# Substitutions in a nanobody against a SURP motif domain-containing protein

The target was a SURP motif domain-containing protein from Bilateria, possibly a single domain of it.

Target sequence: MPSIDVIQTPIEDGKLTTEEVPTTKPSIGIIYPPPEVRNIVDKTASFVARNGPEFENRIRQNEVNNPKFNFLQPTDAYHGYYQHKVEEFKQGRGTL

Starting nanobody, numbered sequentially along the chain: QVQLQESGGGLVQAGGSLRLSCAASERTLSKYAMGWFRQGPGKEREFAAAIDSSGGSTYYADSVKGRFTISRDNDKNTVYLQMNSLKPDDTAVYYCAAGLLLDEDIRFTVSLVAYWGQGTQVTVSS

Predicted complex (target, then binder):
């Protein structure tokens, strides 16, 4: 499973590969979603940070057929961004 | 550790009105989207209405749109459901819920609820 500490940039015909930075200012190893997806991810991350991993698991399982929640799957390109946001919200540094 | 307590249920004639209240035991209601679900006899619990954490956006099931109005008072740690033009089909136990609400494209479903109230009975006589 790719770790949150590795930025994955798209470099070939839509395939994701693990590669060294380009270093972005917010984080290394994280693929940034477009703003529409980011809004959904950030709100979910804030909720999970406040309510704990049991709610993350519930949403992941019950919304498995909902593409809006694909980022909860470890194989999704934006999963790393999501995990980073959860940690930010746990530490009180996140904004919606 | 949020505890939710509904009040305001009861018996009402068709066409009548009721106002439900939901008070939280903790002061942090402003951190949650709030909603009302209902469960009629022999039916699954279904979404009725939701309001985001700031109170800026509200969402309604088609079956109640135009008749029910959800609101919140974060200073009083309370959410309300004004129910007008009640029909016998609105008879149900109404549950207050605190959880995650994203937008109108992602319905406030039971999978997104972190805390439930105990429920209050609303009975609409014909």
């Amino acid at each position: 499973m790719p770790s949150i500490d590795v930025i994955q940039t798209p470099i070939e015909d839509g395939k994701l590969t693990t590669e060294e930075v380009p270093t972005t200012k917010p984080s290394i190893g994280i693929i940034y979603p477009p703003p529409e997806v980011r809004n959904i991810v950030d709100k979910t991350a804030s909720f999970v940070a406040r309510n704990g991993p049991e709610f993350e698991n519930r949403i992941r399982q019950n919304e498995v057929n909902n593409p809006k929640f694909n980022f909860l799957q470890p194989t999704d390109a934006y999963h790393g961004y999501y995990q980073h946001k959860v940690e930010e919200f746990k530490q009180g540094r996140g904004t919606l | 550790q949020v505890q939710l307590q509904e009040s305001g249920g009861g018996l009402v004639q068709a066409g009548g009105s009721l106002r439900l209240s939901c008070a939280a035991s903790e002061r942090t209601l402003s951190k949650y989207a709030m909603g009302w679900f209902r469960q009629g006899p022999g039916k699954e619990r279904e979404f009725a209405a939701a309001i985001d954490s700031s109170g800026g956006s509200t969402y309604y099931a088609d079956s109640v749109k135009g008749r029910f109005t959800i609101s919140r008072d974060n200073d009083k740690n309370t959410v309300y459901l004004q129910m007008n033009s009640l029909k016998p089909d609105d008879t149900a136990v109404y549950y207050c819920a605190a959880g995650l609400l994203l937008d109108e494209d992602i319905r406030f479903t039971v999978s997104l609820v972190a805390y439930w109230g105990q429920g209050t009975q609303v009975t609409v006589s014909s």

Every structure and binding outcome described here came from prediction, and none was measured.

1. Ser111Val+Tyr115Asn altered CDR3 of the starting nanobody. Ser111 had rested against target Asn62 and hydrogen-bonded to Glu63, while Tyr115 only grazed target Asn51. Applied to this binder, the pair yielded much looser predicted binding, with no reliable placement on the target. Valine has no hydroxyl to offer target Glu63, which may have mattered, although the two substitutions could not be judged separately.

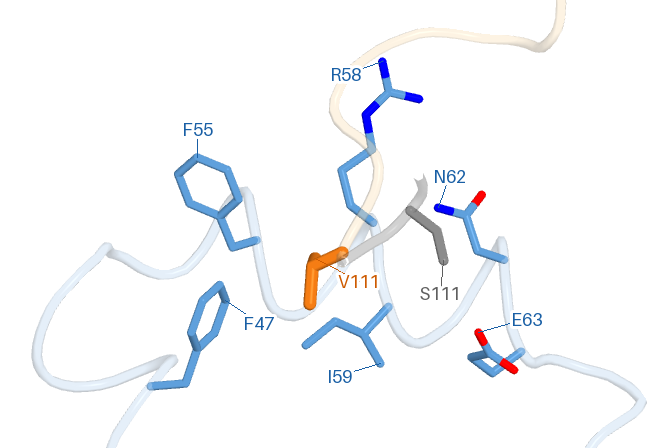
Ser111Val near target Arg58, Asn62 and Glu63, with the old side chain in gray, the new one in orange and target residues in blue. Each close-up shows one of several predicted models, with close polar atoms joined by dashes; a bond that most other predictions lack is treated as absent in the text.

2. Tyr32Trp+Leu100Tyr spanned CDR1 and CDR3. Tyr32 had packed against target Phe47 and Arg50 and hydrogen-bonded to Asn51, and Leu100 had lain on target Lys43, Thr44 and Phe47. Following these substitutions, the target was predicted to be bound far worse than by the current lead, still the starting design. No credible complex emerged. Both side chains had grown, and either might have crowded the helical surface around target Phe47.

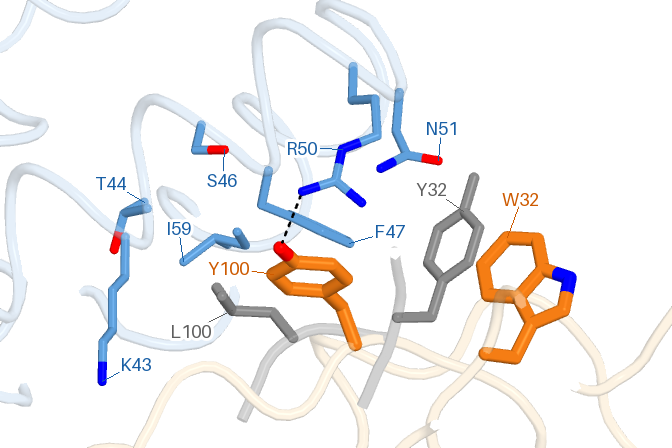
Tyr32Trp and Leu100Tyr near target Lys43, Thr44, Phe47, Arg50 and Asn51.

3. Gly99Asp+Thr109Ser changed two CDR3 residues that had only brushed the target, at Phe47 and Glu63 respectively. The predicted effect was a tighter hold, and the variant became the current lead. Asp99 packed against target Phe47, formed a salt bridge with Arg50 and hydrogen-bonded to Asn51, while Ser109 hydrogen-bonded to target Glu63. Binder Leu101 settled onto target Lys43, Thr44 and Phe47, where Leu100 had been. In CDR1, Lys31 lost its contacts with target Arg50, and Tyr32 its bond to Asn51. A carboxylate suits neighboring arginine and asparagine side chains, so Asp99 plausibly helped, but its share was not isolated.

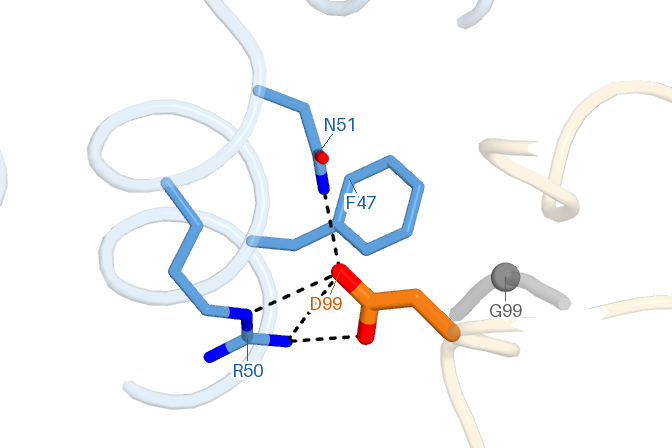
Gly99Asp near target Phe47, Arg50 and Asn51.

4. Glu104Pro+Val113Ala replaced a CDR3 glutamate with no persistent target contact and a valine whose backbone hydrogen-bonded to target Arg58. The modelled interaction was essentially unaffected, and the lead was retained. Ala113 kept the backbone bond, Pro104 grazed target Lys43, and binder Asp105 no longer packed against target Lys68. A main-chain bond needs no particular side chain, which probably explains why the valine could be trimmed.

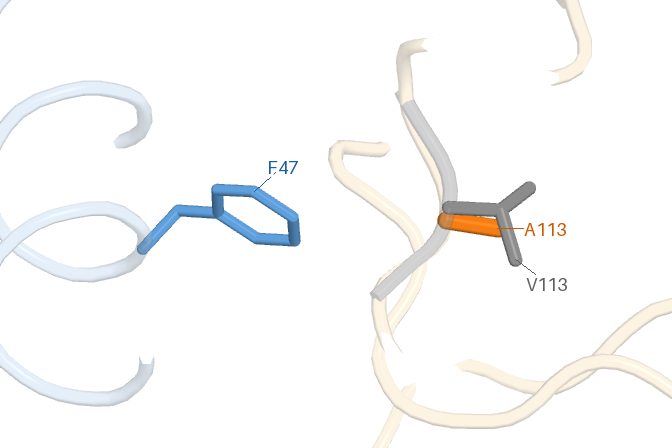
Val113Ala with target Phe47.

5. Leu100Met+Ala114Asp involved a leucine that now only skimmed target Phe47 and an alanine nestled against target Phe47, Asn51 and Phe55. The predicted verdict was a large loss, and the binder found no dependable position. Pressing a carboxylate against two aromatic rings would strip it of water with little compensation, making Asp114 a reasonable suspect, though Met100 may have contributed.

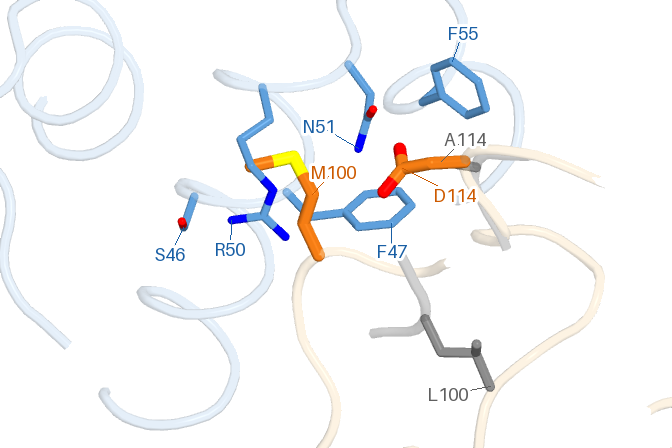
Leu100Met and Ala114Asp, laid onto the earlier design's pose, near target Phe47, Asn51 and Phe55.

6. Ser111Tyr+Val113Lys lay in the stretch of CDR3 facing target Arg58. Ser111 had touched target Arg58 and Asn62 and bonded to Glu63, and Val113 had made its backbone bond to Arg58. The pair yielded a binder expected to be much looser, whose placement was uncertain. Tyrosine may have been too large for the serine's site, and lysine would have brought a positive charge near the target's arginine.

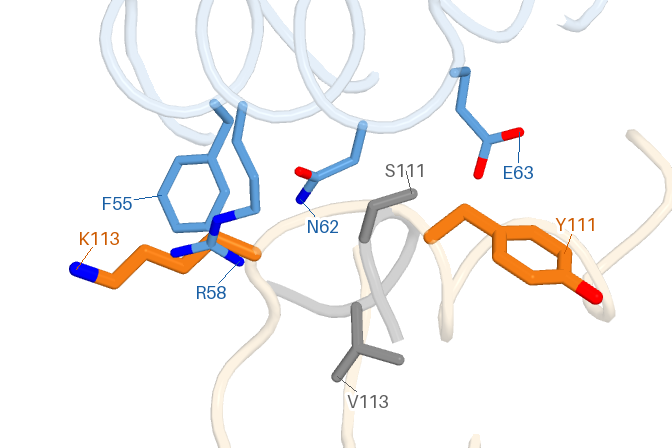
Ser111Tyr and Val113Lys, laid onto the earlier design's pose, near target Arg58, Asn62 and Glu63.

7. Asp99Val+Leu100Gln+Asp103Glu changed three CDR3 residues. Asp99 had engaged target Phe47, Arg50 and Asn51, and Leu100 had grazed Phe47. Asp103 had hydrogen-bonded to target Asn39, packed against Ile40 and formed a salt bridge with Lys43. With these substitutions, the target was predicted to be bound far worse than by the current lead, and no trustworthy complex formed. Valine could not replace the polar bonds of Asp99, while glutamate kept the charge at 103 but may have put it in the wrong place.

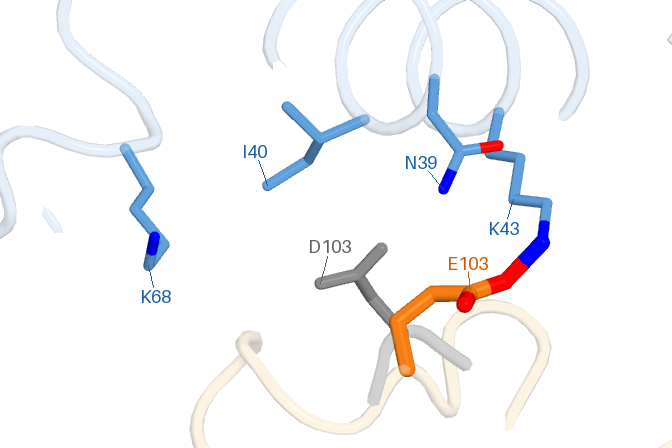
Asp103Glu near target Asn39, Ile40, Lys43 and Lys68.

8. Asp99Ser+Leu112Phe replaced the aspartate paired with target Arg50 and a CDR3 leucine lying against target Ile59 and Phe69. The computed effect was a much looser hold, without a well-defined binding mode. Serine is short and uncharged and could not sustain the salt bridge. Phenylalanine remained hydrophobic, but its flat ring may have fitted the leucine's site poorly.

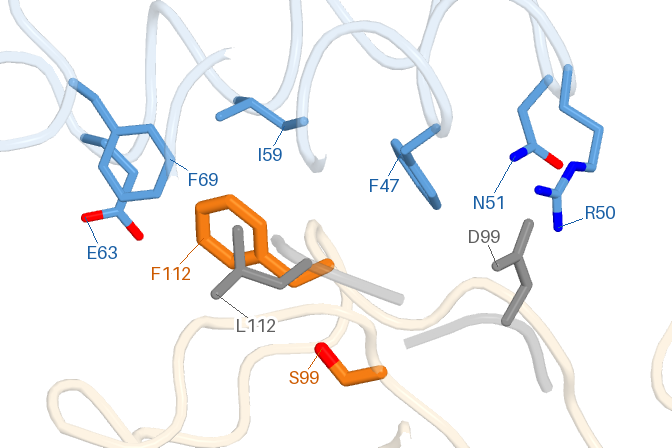
Asp99Ser and Leu112Phe near target Phe47, Arg50, Asn51, Ile59 and Phe69.

9. Asp99Ser+Leu100Trp altered the same aspartate along with its neighbor at the edge of target Phe47. The predicted interaction suffered greatly, and the binder could not be placed with confidence. The missing salt bridge was a cause potentially shared with variant 8. Leu100 had made little direct contact, but a bulky indole there might also have distorted the loop.

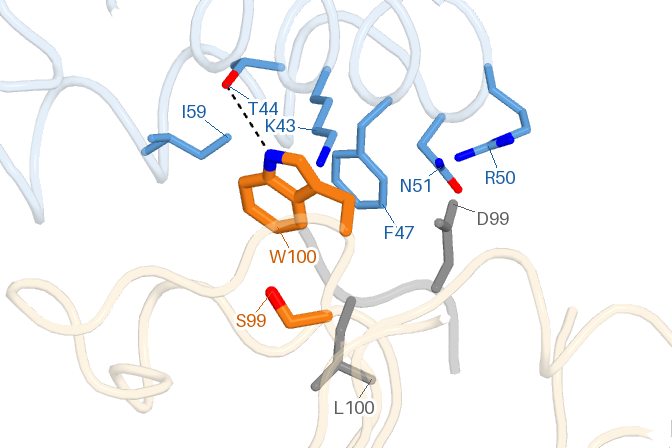
Asp99Ser and Leu100Trp near target Lys43, Thr44, Phe47, Arg50 and Asn51.

10. Leu112Val+Val113Ile+Ala114Met changed consecutive CDR3 residues, which had respectively met target Ile59 and Phe69, bonded through the backbone to Arg58, and packed against Phe47, Asn51 and Phe55. The prediction returned a heavy loss and no convincing complex. All three replacements were hydrophobic, so shape was the likelier problem: valine shortened the reach of position 112, and methionine needed much more room than alanine.

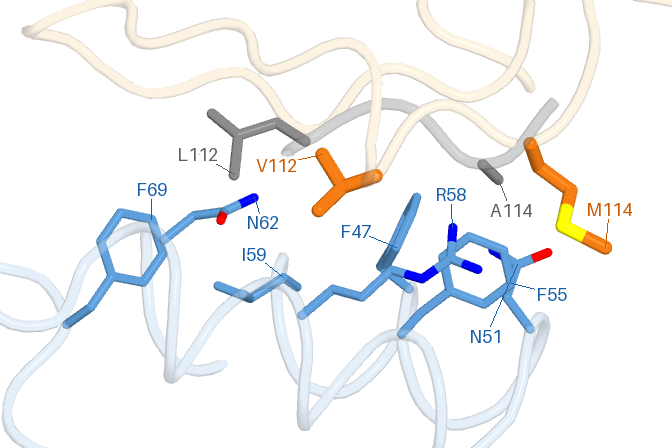
Leu112Val and Ala114Met near target Phe47, Asn51, Phe55, Ile59 and Phe69.

11. Leu112Asn+Ala114Leu replaced the binder's contacts with target Ile59 and Phe69 and with target Phe47, Asn51 and Phe55. Together they gave a much looser predicted binder with no settled orientation. Asparagine offered a polar amide to a nonpolar patch. Leucine, like the aspartate and methionine tried at 114, may simply have been too big for that site.

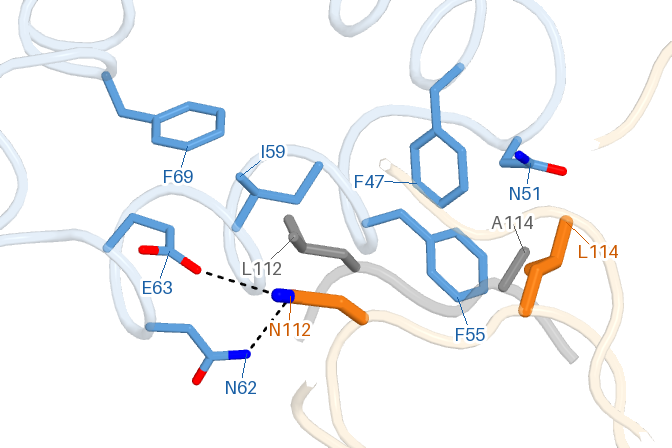
Leu112Asn and Ala114Leu near target Phe47, Phe55, Ile59 and Phe69.

12. Glu104Pro+Phe108Pro+Val113Ala replaced two CDR3 residues without lasting target contacts and the valine whose backbone bonded to target Arg58. Following these substitutions, the target was predicted to be bound far better, and the variant became the current lead. The contacts changed as in variant 4, and Pro108 made no steady contact of its own. Since variant 4 lacked only Phe108Pro and was neutral, that substitution accounted for the gain, at least alongside the other two. The contacts did not explain it, but proline restricts the backbone and may have favored the loop's bound shape.

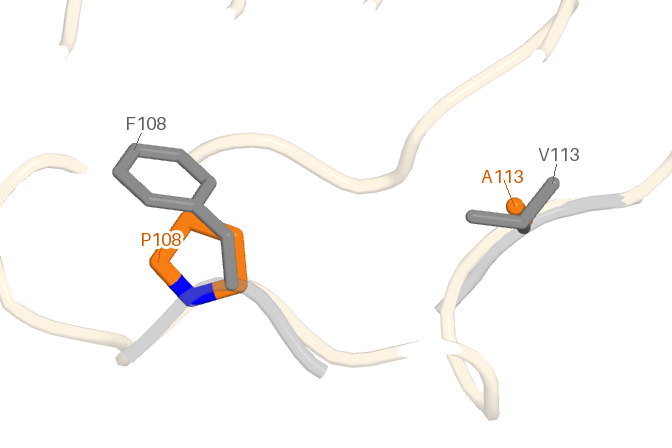
Phe108Pro and Val113Ala, with no target residue close enough to be drawn.

13. Asp103Asn+Asp105Leu+Tyr115Pro altered the aspartate that engaged target Asn39, Ile40 and Lys43, plus two residues that lightly touched target Lys68 and Asn51 respectively. The predicted effect was a far looser hold, and no reliable complex was obtained. Neutralizing position 103 removed the charge needed for the salt bridge to target Lys43. Leucine at 105 or a backbone constraint at 115 could also have been responsible.

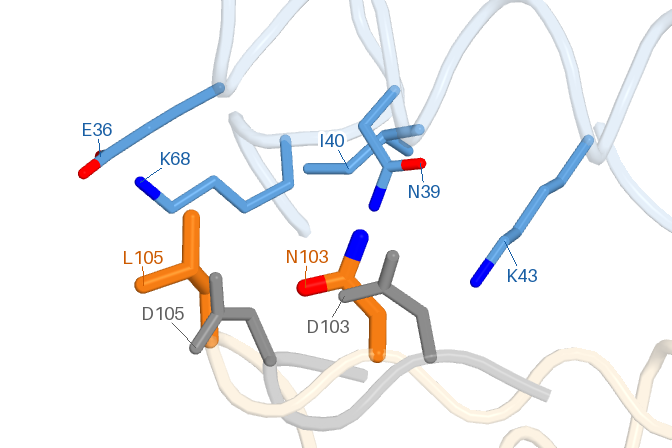
Asp103Asn and Asp105Leu near target Asn39, Ile40, Lys43 and Lys68.

14. Asp105Asn+Tyr115Arg changed the CDR3 residues that grazed target Lys68 and Asn51. The modelled interaction benefited, and this variant became the current lead. Asn105 made a backbone hydrogen bond with Lys68 in a target loop, while Arg115 still only brushed target Asn51. Binder Asp103 gained packing against target Lys43 but lost its bond to Asn39. A small adjustment of CDR3 may have helped, although neither substitution was tested alone.

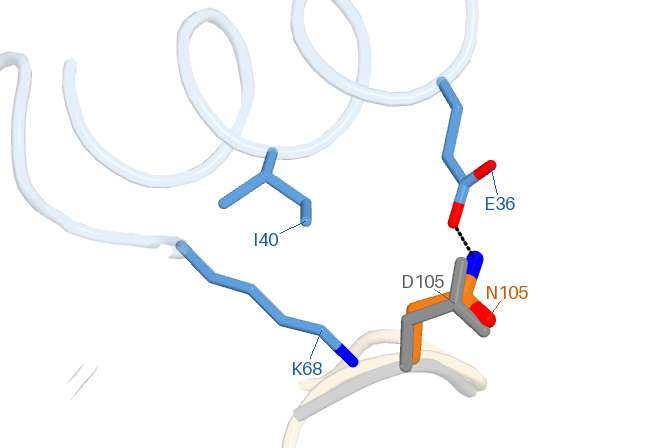
Asp105Asn near target Glu36, Ile40 and Lys68.

15. Asp99Tyr+Leu101Ile replaced the binder's partner for target Arg50 and Asn51 and the leucine seated among target Lys43, Thr44, Phe47 and Phe69. The computed verdict was a large loss, with the binder's position left unresolved. Tyrosine gave up the salt bridge, and isoleucine, which branches closer to the backbone, may not have reproduced the leucine's fit.

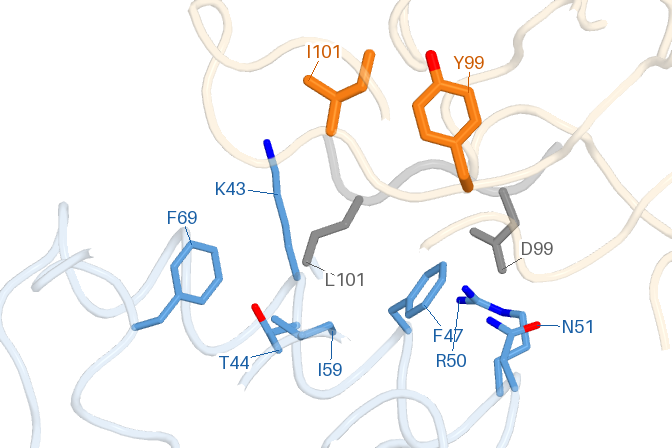
Asp99Tyr and Leu101Ile near target Lys43, Thr44, Phe47, Arg50 and Phe69.

16. Leu101His+Leu112Trp changed the same seated leucine and the one resting on target Ile59. Applied to the current lead, they yielded much looser predicted binding. His101 kept contact with target Lys43, Thr44 and Phe47 and hydrogen-bonded to Thr44, but no longer reached Phe69. Trp112 spread across target Ile59, Glu63 and Phe69. Binder Asp103 shifted its packing from target Lys43 to Ile40, and the backbone bonds from binder Leu102 to target Lys43 and from binder Asn105 to target Lys68 disappeared. The rings apparently made their new contacts at the expense of the surrounding loop.

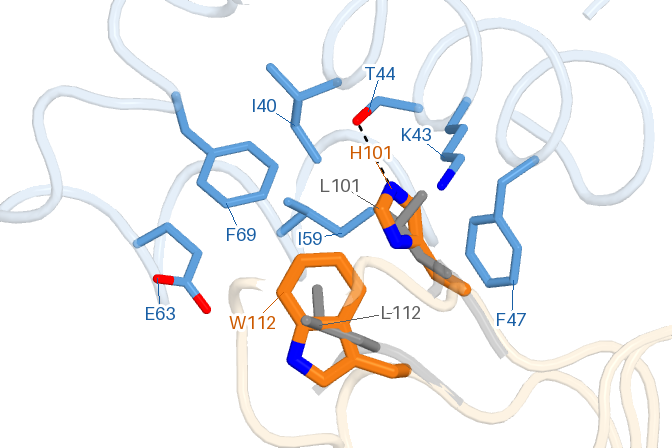
Leu101His and Leu112Trp near target Lys43, Thr44, Phe47, Ile59, Glu63 and Phe69.

17. Ile106Gln+Ala114Asp replaced a CDR3 isoleucine packed against target Ile40 and Phe69 and the alanine beside target Phe47, Asn51 and Phe55. After this change, the target was expected to be bound far worse than by the current lead, and no credible arrangement was found. Both substitutions put polar groups against largely hydrophobic surfaces. Asp114 had also appeared in variant 5, so the cost of Gln106 itself remained uncertain.

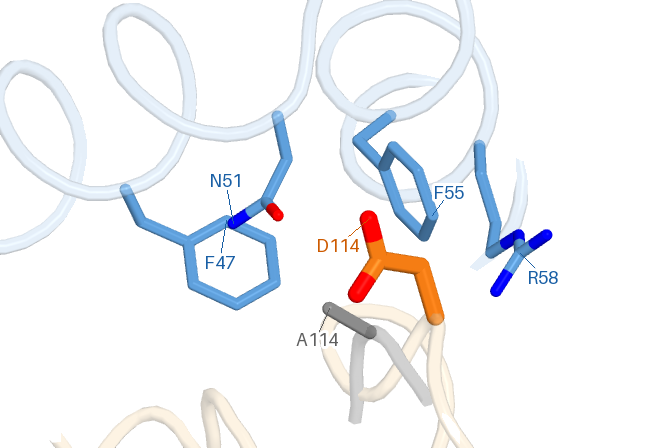
Ala114Asp, laid onto the earlier design's pose, near target Phe47, Asn51, Phe55 and Arg58.

18. Tyr32Glu+Asp99Tyr+Ala113Met involved the CDR1 tyrosine that now grazed target Arg50, the aspartate bonded to target Arg50 and Asn51, and the alanine whose backbone met target Arg58. The predicted effect was a looser hold, and the lead was retained. Glu32 took over the salt bridge to target Arg50 and the bond to Asn51, Tyr99 only brushed target Phe47, and Met113 kept the backbone bond. The binder shifted: its Leu101 left target Thr44, Phe47 and Phe69, while its Leu100 moved onto Thr44 and Phe47 and its Ala98 onto Phe47. The relocated carboxylate may have partly compensated for the loss of Asp99.

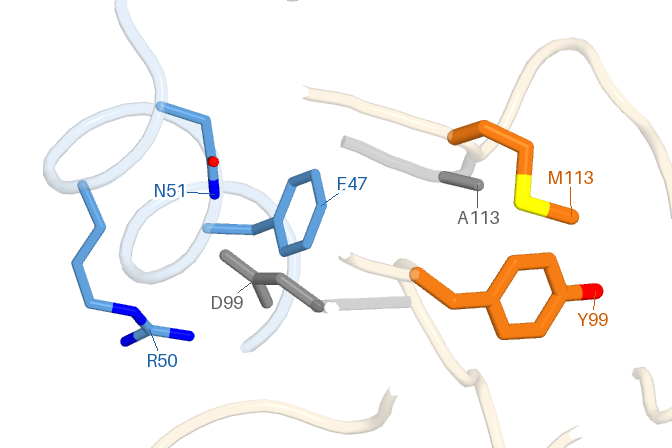
Asp99Tyr and Ala113Met, with target Phe47, Arg50 and Asn51.

The best design overall was variant 14, which carried Gly99Asp+Glu104Pro+Asp105Asn+Phe108Pro+Thr109Ser+Val113Ala+Tyr115Arg. It was predicted to bind far better than the starting nanobody, through a confidently modelled interface.

Final sequence: QVQLQESGGGLVQAGGSLRLSCAASERTLSKYAMGWFRQGPGKEREFAAAIDSSGGSTYYADSVKGRFTISRDNDKNTVYLQMNSLKPDDTAVYYCAADLLLDPNIRPSVSLAARWGQGTQVTVSS

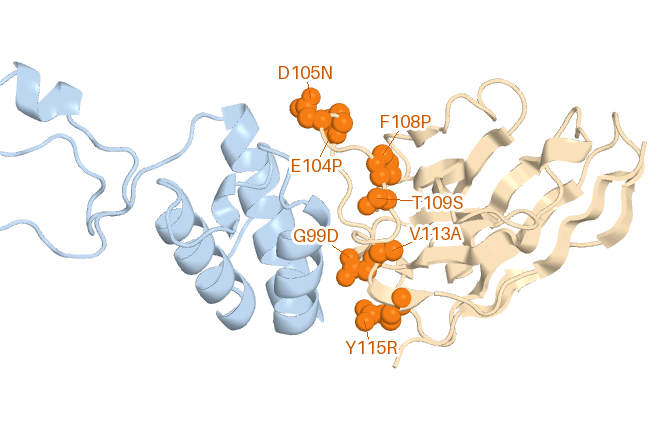
The whole final complex, with the target in pale blue, the binder in pale orange and side chains that differ from the start as orange spheres.

The predictions favored an interface carried by CDR3, with closely fitted aliphatic side chains at its center. These were Leu101 against target Lys43, Thr44, Phe47 and Phe69, Ile106 against target Ile40 and Phe69, Leu112 against target Ile59, and a small Ala114 against target Phe47 and Phe55. Around them, the favored polar partners were Asp99 for target Arg50 and Asn51, Asp103 for target Lys43, and Ser111 for target Glu63. Binder positions 102, 105 and 113 added backbone bonds to target Lys43, Lys68 and Arg58, and Pro108 helped without steadily touching the target.

The predictions disfavored removing the carboxylates at binder positions 99 and 103, enlarging Ser111 or Ala114, and changing the shape or polarity of the hydrophobic contacts, including Leu100 at their edge. Because substitutions always came in groups, these preferences remained inferences, best supported at positions 99, 100, 112 and 114, where several different replacements each accompanied a predicted loss.